# Side-chain edits in a minibinder against a DUF4180 protein

The binder covered one face of a target helix, the loop leading into it, and a second loop from much later in the chain. This surface, a nonpolar patch bordered by polar and charged side chains, belonged to a DUF4180 domain-containing protein from the Bacteroidota/Chlorobiota group.

Target sequence: MKIILIIGMNTHTIDYTNPELPKGITAEMIEQGTKATVNKLSSIGFQAELFLIDAGTVAPGNLEQLVRRVNYDGIVVGNGIRGVASNFILFEQIINIIHENAPKSKIIFNTLPNNTDEAVKRWL

Starting minibinder, 64 residues: GAAEPAAEEAELVRRWRAMLEERAGEPFSEEEREIARRLDAETDPEKGLNLMWQWLFARHRRQQ

Predicted starting complex, target first:
């Protein structure tokens, strides 16, 4: 069984008035999309784990230790990080942590909260 | 339980359809219009949510 890490934002810490986010997006929509993706990945033979980052923080220590300890087959960097301009330093840090500590893991990008299974299948 | 995810999906799609109807007087791009037509015809809640997300991000890209 292949294992997937999904890195995303903690929806309880997101500022939903941020104009860099699509208007009308809610925590409920994101959380439902994440739950649906985890269930879908399980149904097609993957085990998915979540690593959620609080808005306004850097995620260096815990992520680094995690990806050293667990040999993830794929690591998904969620669109809430990659697609939000104000998160670019966090995104850069995440990519370098993966590059340095999990070089055999496929780095995977979803384009929608509920299409992560399609993104994973492109590489695994 | 097991029915909860499908019910949540259906509820979100219902709310999104209502939002699109309220905003029917606003200009949509051709891409947004096509996605809205596909959403209106879709009966599978999971596929409906995928179309909801596609519409949301299509509009966001246009407004960037």
């Amino acid at each position: 069984m292949k294992i997937i890490l999904i890195i995303g934002m903690n929806t309880h810490t997101i500022d939903y008035t941020n104009p860099e986010l699509p208007k009308g997006i809610t925590a409920e929509m994101i959380e439902q999309g994440t739950k649906a993706t985890v269930n879908k990945l399980s149904s097609i033979g993957f085990q998915a784990e979540l690593f959620l980052i609080d808005a306004g923080t850097v995620a260096p220590g815990n992520l680094e230790q995690l990806v050293r300890r667990v040999n993830y087959d794929g690591i998904v960097v969620g669109n809430g990080i990659r697609g939000v301009a104000s998160n670019f330093i966090l995104f850069e840090q995440i990519i370098n942590i993966i590059h340095e500590n999990a070089p055999k893991s496929k780095i995977i990008f979803n384009t929608l909260p509920n299409n992560t299974d399609e993104a994973v299948k492109r590489w695994l | 339980g097991a029915a909860e995810p499908a019910a949540e999906e259906a509820e979100l799609v219902r709310r999104w359809r209502a939002m699109l109807e309220e905003r029917a007087g606003e200009p949509f791009s051709e891409e947004e219009r096509e996605i809205a037509r596909r959403l209106d015809a879709e009966t599978d809640p999971e596929k409906g949510l995928n179309l909801m997300w596609q519409w949301l991000f299509a509009r966001h890209r246009r407004q960037q």

Every structure and outcome described here came from a model's prediction, and none from an experiment.

The binder's first helix lay against target Glu28, Met29, Gln32 and Lys35. Its third helix also met Met29 and reached the target loops around Pro22 and Leu112. Each variant was made from the best design so far, the incumbent, and compared with it.

## Trp53Phe

Checked in silico, Trp53Phe looked like an upgrade. In the third helix, tryptophan had touched target Ile25, Met29, Ile30, Leu112 and Pro113. Phenylalanine gave up the isoleucines and gained target Gly33 and Asn114, suggesting that the smaller ring fitted better between helix and loop. In the binder, Glu8 replaced Glu9 as hydrogen-bond partner to target Gln32. The edit was carried forward.

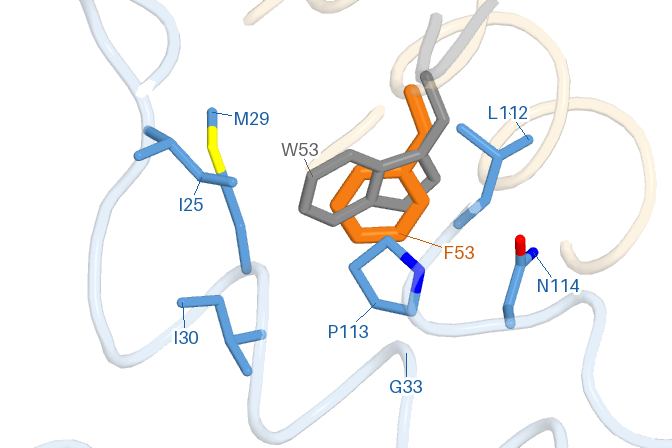
Trp53Phe near target Met29, Gly33 and Pro113, with the old side chain gray, the new one orange and target residues blue. Only one of the repeated predictions is pictured each time, with dashes for its possible hydrogen bonds; a bond that most other predictions lack is treated as absent in the text.

## Glu9Ala

No real effect on affinity was expected from Glu9Ala. This first-helix glutamate had only grazed target Gln32 and Ala36, and alanine still brushed Gln32, so there was apparently little to lose. The incumbent stayed.

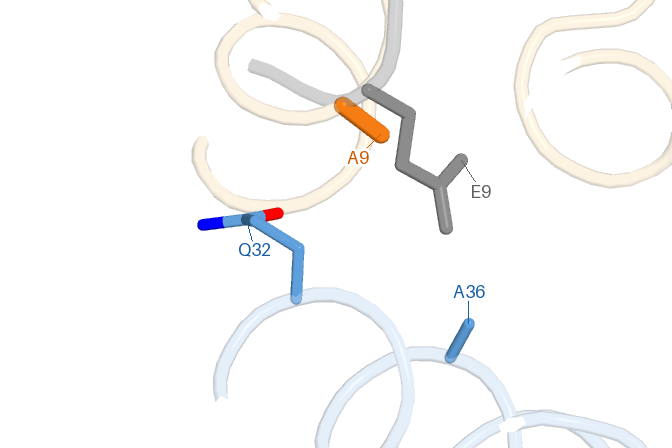
Glu9Ala beside target Gln32 and Ala36.

## Pro5Leu + Asn50Thr

The Pro5Leu + Asn50Thr variant was predicted to bind better. Proline, early in the first helix, had scarcely reached the target, whereas leucine rested against target Lys35, Ala36 and Asn39. Threonine preserved the third helix's hydrogen bond to target Asn114. Added packing may have helped, but neither edit was tested alone. Both were kept.

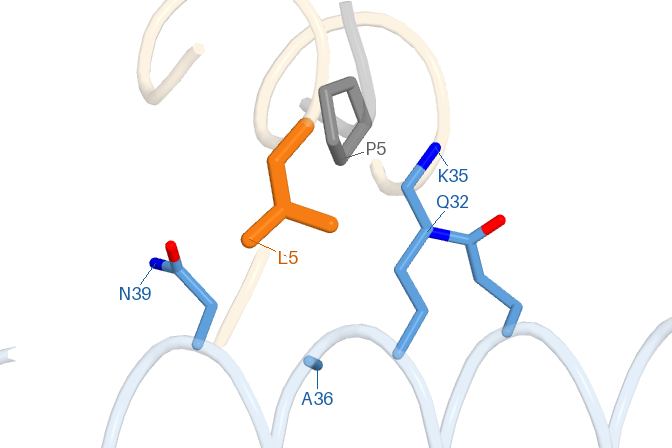
Pro5Leu beside target Lys35, Ala36 and Asn39.

## Arg59Gln

Arg59Gln came out of the computation as an upgrade. Arginine, late in the third helix, had made no lasting target contact; glutamine formed a hydrogen bond to the backbone of target Lys23. A neutral amide may approach that lysine more readily than another positive charge. This variant became the incumbent.

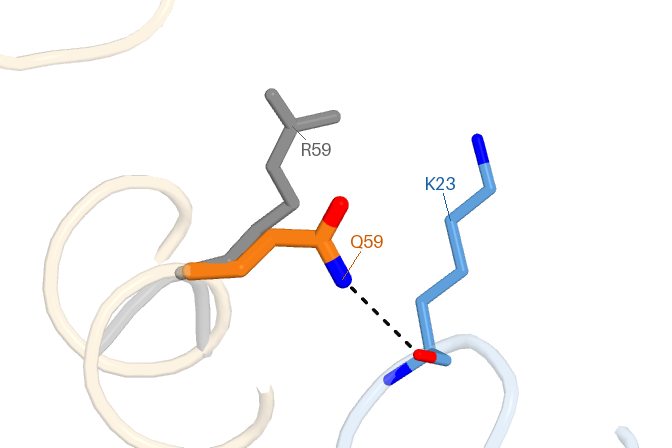
Arg59Gln beside target Lys23.

## Trp16Leu + Leu49Lys

The predicted effect of Trp16Leu + Leu49Lys on affinity was strongly detrimental. Binder Trp16 had lain against target Met29, and binder Leu49 against target Asn114, but the variant could not be placed reliably. Lost aromatic surface, added charge or both could have been responsible. Neither edit was kept.

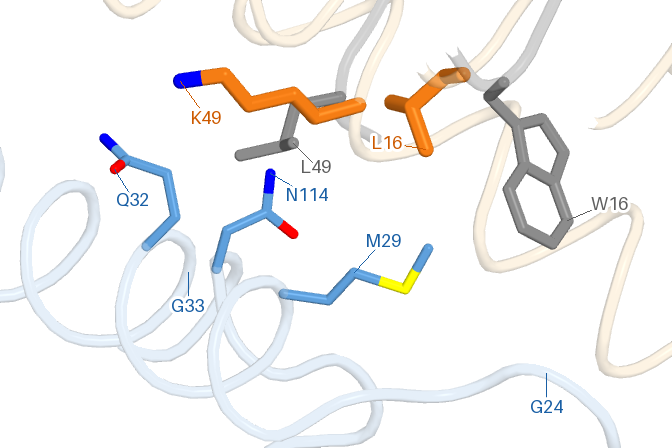
Trp16Leu + Leu49Lys laid onto the incumbent's pose, near target Met29, Gln32 and Asn114.

## Phe53Ala

The Phe53Ala variant was expected to bind far worse. No dependable bound arrangement emerged, presumably because a methyl group could not span the space between target Met29 and the loop around Pro113. Phenylalanine stayed.

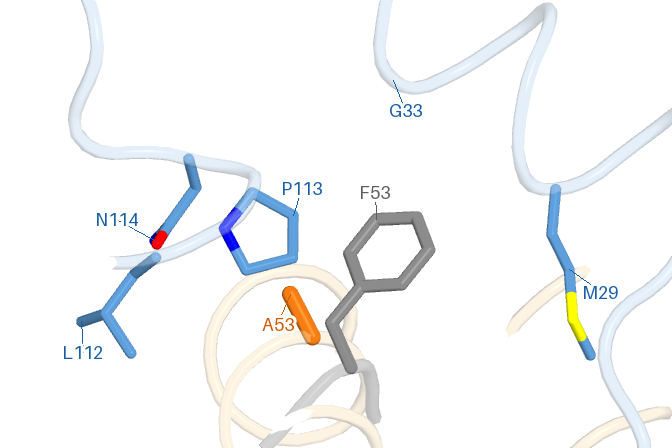
Phe53Ala among target Met29, Gly33 and Pro113.

## Glu8Asp

In silico, Glu8Asp looked like a wash. Glutamate had formed a salt bridge with target Lys35 and a hydrogen bond to target Gln32; the shorter aspartate only skimmed Gln32. Competition from water may have left those bonds worth little. The edit was not adopted.

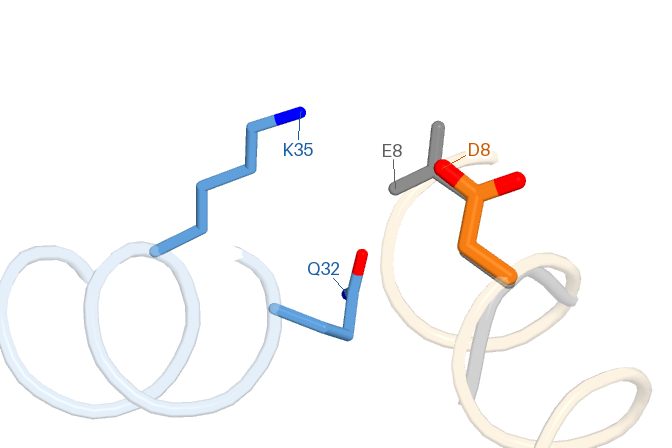
Glu8Asp beside target Gln32 and Lys35.

## Phe53Arg

For Phe53Arg, the computed effect on affinity was severely detrimental. The model found no convincing placement. Arginine offered bulk, but its charge probably suited target Met29, Leu112 and Pro113 poorly compared with a nonpolar ring. The incumbent stood.

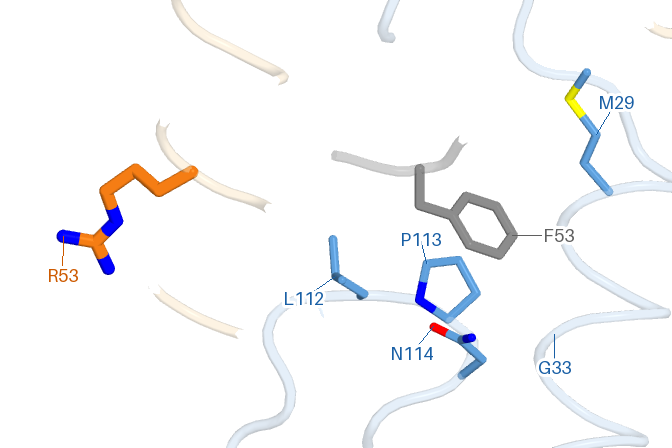
Phe53Arg superimposed on the incumbent's pose, near target Met29, Leu112 and Pro113.

## Met52Phe

The Met52Phe variant bound far worse, according to the prediction. Both side chains touched target Met29, but binder Leu49, Leu56 and Gln59 lost their respective contacts with target Asn114, Gly24 and Lys23. A rigid ring in place of flexible methionine may have displaced the third helix. Methionine was retained.

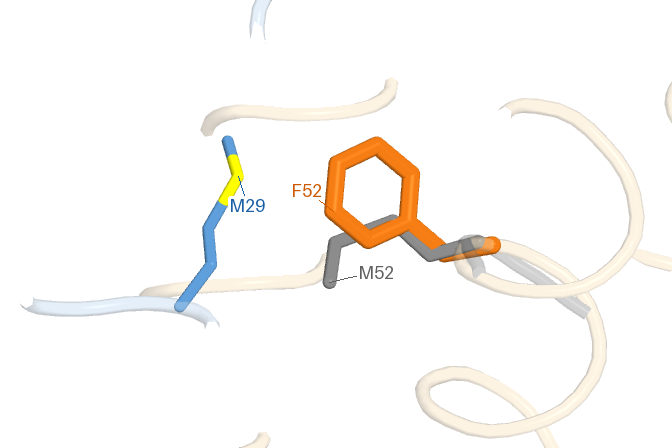
Met52Phe against target Met29.

## Phe53Gly + His60Lys

Checked computationally, Phe53Gly + His60Lys looked like a major downgrade. Binder His60 had lain along target Glu20, Leu21 and Pro22, hydrogen-bonding to the Glu20 backbone. With both rings gone, the binder's position was uncertain, and the cost could not be divided between the edits. Both were dropped.

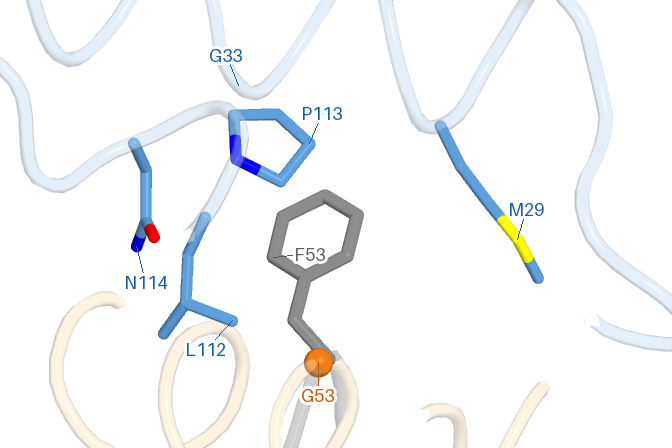
Phe53Gly laid onto the incumbent's pose, near target Met29, Gly33 and Pro113.

## Leu12Phe + Leu49Lys

The modelled effect of Leu12Phe + Leu49Lys on affinity was highly detrimental. In the first helix, phenylalanine kept leucine's contacts with target Glu28, Met29 and Gln32. Binder position 49 traded packing against target Asn114 for a hydrogen bond to Gln32, and binder Phe53 lost target Gly33. Either edit might have disturbed the fit, and neither was kept.

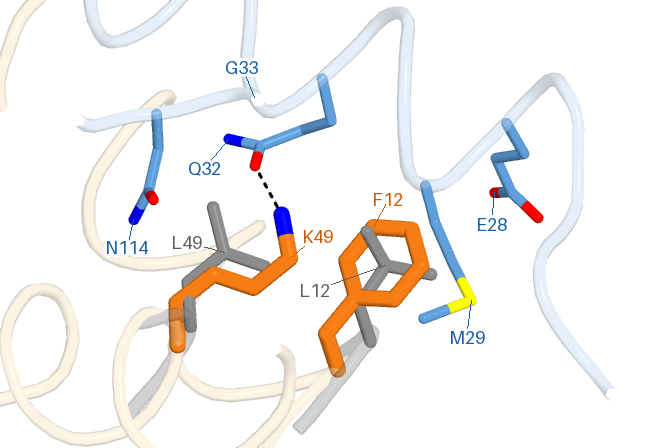
Leu12Phe + Leu49Lys near target Glu28, Met29, Gln32 and Asn114.

## Phe53Val

The Phe53Val variant was predicted to bind much less well. It yielded no trustworthy complex. Valine is nonpolar but short and less suited to helices, so hydrophobicity alone seemed unable to replace the ring's reach. The incumbent remained.

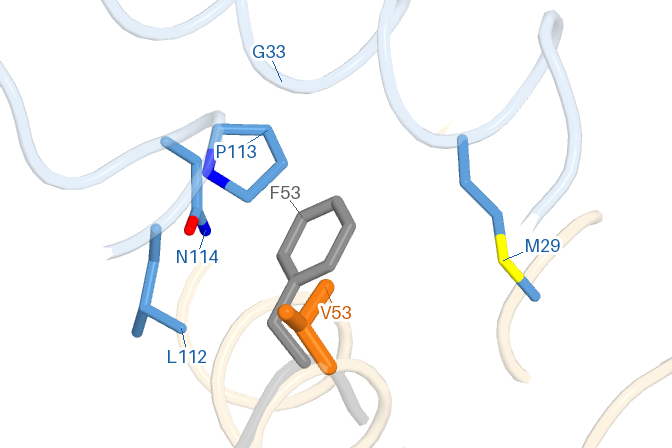
Phe53Val among target Met29, Leu112 and Pro113.

## Leu49His

In silico, Leu49His looked like a large downgrade. Histidine leaned on target Gln32 instead of Asn114, and binder Glu8 lost its hydrogen bond to Gln32 while staying in contact. These modest shifts did not explain so large a loss, though a polar ring may fit poorly here. Leucine stayed.

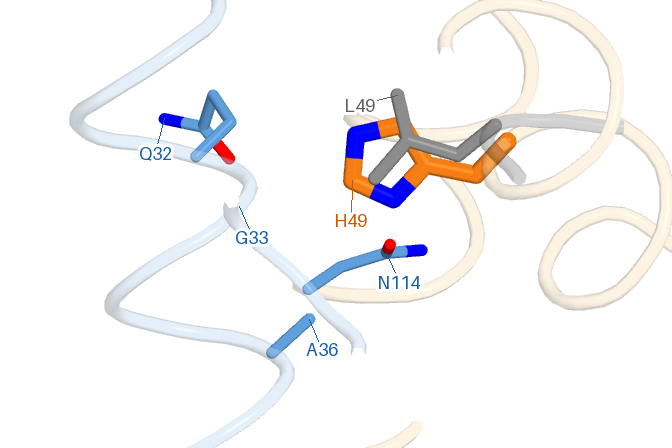
Leu49His near target Gln32, Ala36 and Asn114.

## Leu12Lys + Leu49Gly

The expected effect of Leu12Lys + Leu49Gly on affinity was sharply detrimental. Each contacting helix lost a leucine, and no reliable binding position remained. Charge beside target Met29 or a gap left by glycine could have contributed. The pair was discarded.

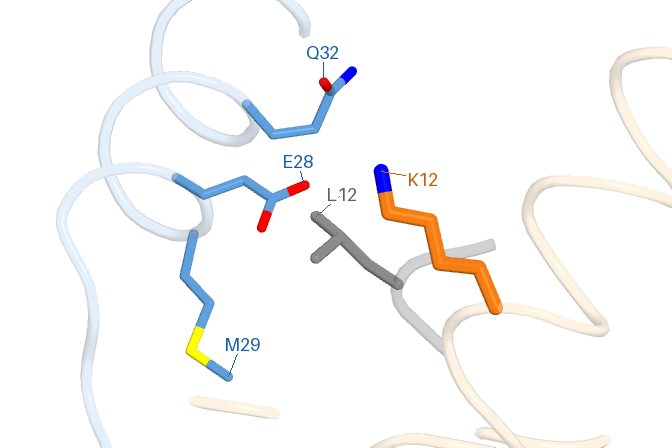
Leu12Lys overlaid on the incumbent's pose, beside target Glu28, Met29 and Gln32.

## Trp16Phe

The Trp16Phe variant was computed to bind better. Phenylalanine preserved this first-helix contact with target Met29, which binder Leu56 now also reached, while binder Leu49 shifted from target Asn114 to Gln32. The smaller ring may have let its neighbours close around the methionine. The edit joined the incumbent.

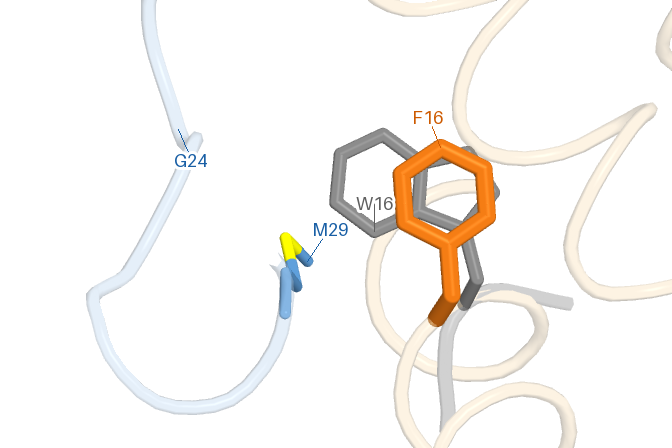
Trp16Phe beside target Gly24 and Met29.

## Arg15His + Leu49His

When modelled, Arg15His + Leu49His looked like a steep downgrade. Binder position 15 lost its salt bridge to target Glu28, and binder Glu8 its bridge to target Lys35, although position 49 still touched target Gln32. Leu49His had already fared badly alone, so the cost of Arg15His remained unclear. Neither was adopted.

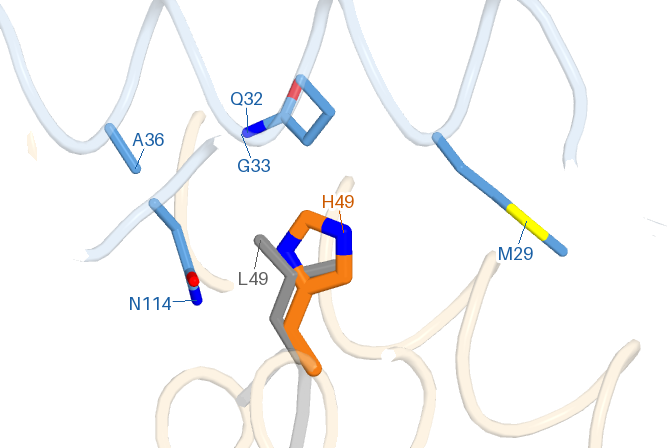
Leu49His near target Met29, Gln32 and Gly33.

## Leu5Glu + Phe57Met

Little effect on affinity was predicted for Leu5Glu + Phe57Met. Glutamate lost target Ala36 but kept Lys35 and hydrogen-bonded to Asn39. Methionine only brushed target Pro22, Asn79 and Leu112, loosening the third helix's contact with the loops. The edits may have been harmless or offset each other. The incumbent was unchanged.

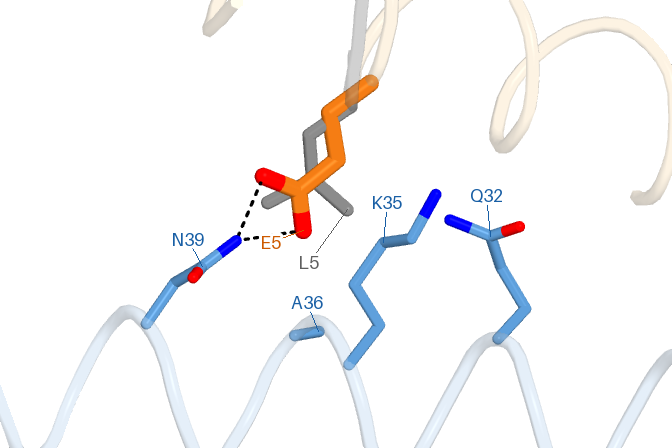
Leu5Glu beside target Lys35, Ala36 and Asn39.

## Phe53Asp

The Phe53Asp variant was expected to bind far more weakly. Of the ring's partners, aspartate retained only target Pro113, and binder Leu5 lost target Ala36. A short, charged side chain probably left this nonpolar site underfilled and was costly to bury. The edit was rejected.

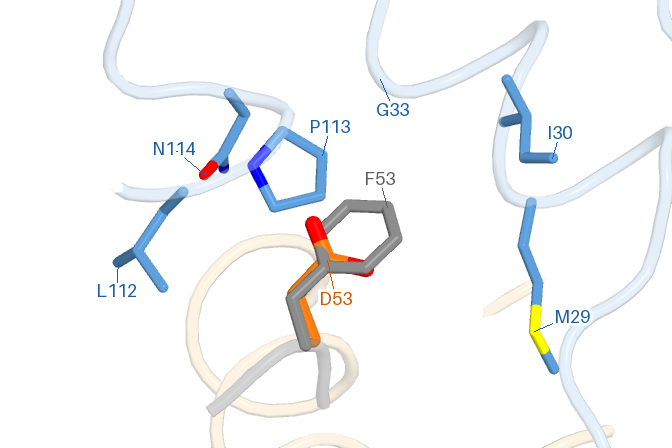
Phe53Asp among target Met29, Ile30 and Pro113.

## The final design and what the target favors

The best design combined Pro5Leu + Trp16Phe + Asn50Thr + Trp53Phe + Arg59Gln. It was predicted to bind far better than the start, with a confidently modelled interface.

Final sequence: GAAELAAEEAELVRRFRAMLEERAGEPFSEEEREIARRLDAETDPEKGLTLMFQWLFAQHRRQQ

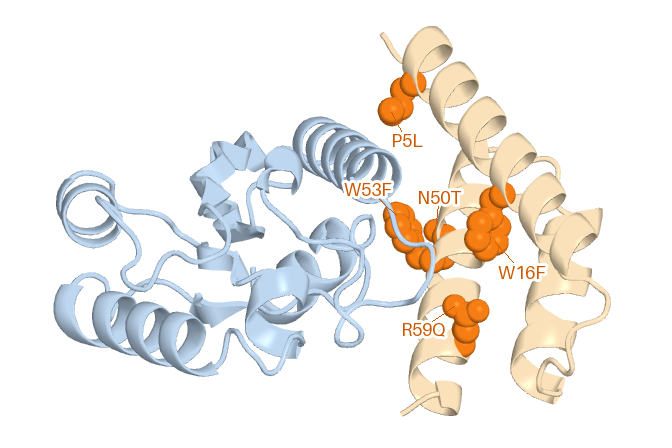
The final complex, with the target pale blue, the binder pale orange and side chains that differ from the start as orange spheres.

The predictions favored a closely fitted nonpolar cluster around target Met29, formed by binder Leu12, Phe16, Met52, Phe53 and Leu56, with Leu49 nearby. Phenylalanine was preferred to tryptophan at positions 16 and 53, methionine to phenylalanine at 52, and leucine to histidine at 49.

At the rim, they favored binder Gln59, which joined His60 in hydrogen-bonding to the target's loop backbone, and the pairing of Leu5 with Thr50. Binder Arg15 and Glu46 formed salt bridges with target Glu28 and Lys40, though their worth was never isolated. Binder positions 8 and 9 tolerated shorter side chains, and 5 and 57 tolerated a joint change.

Above all, the predictions favored keeping phenylalanine at binder position 53 and avoiding small or charged residues there, extra bulk at 52, and the loss of leucine at 49.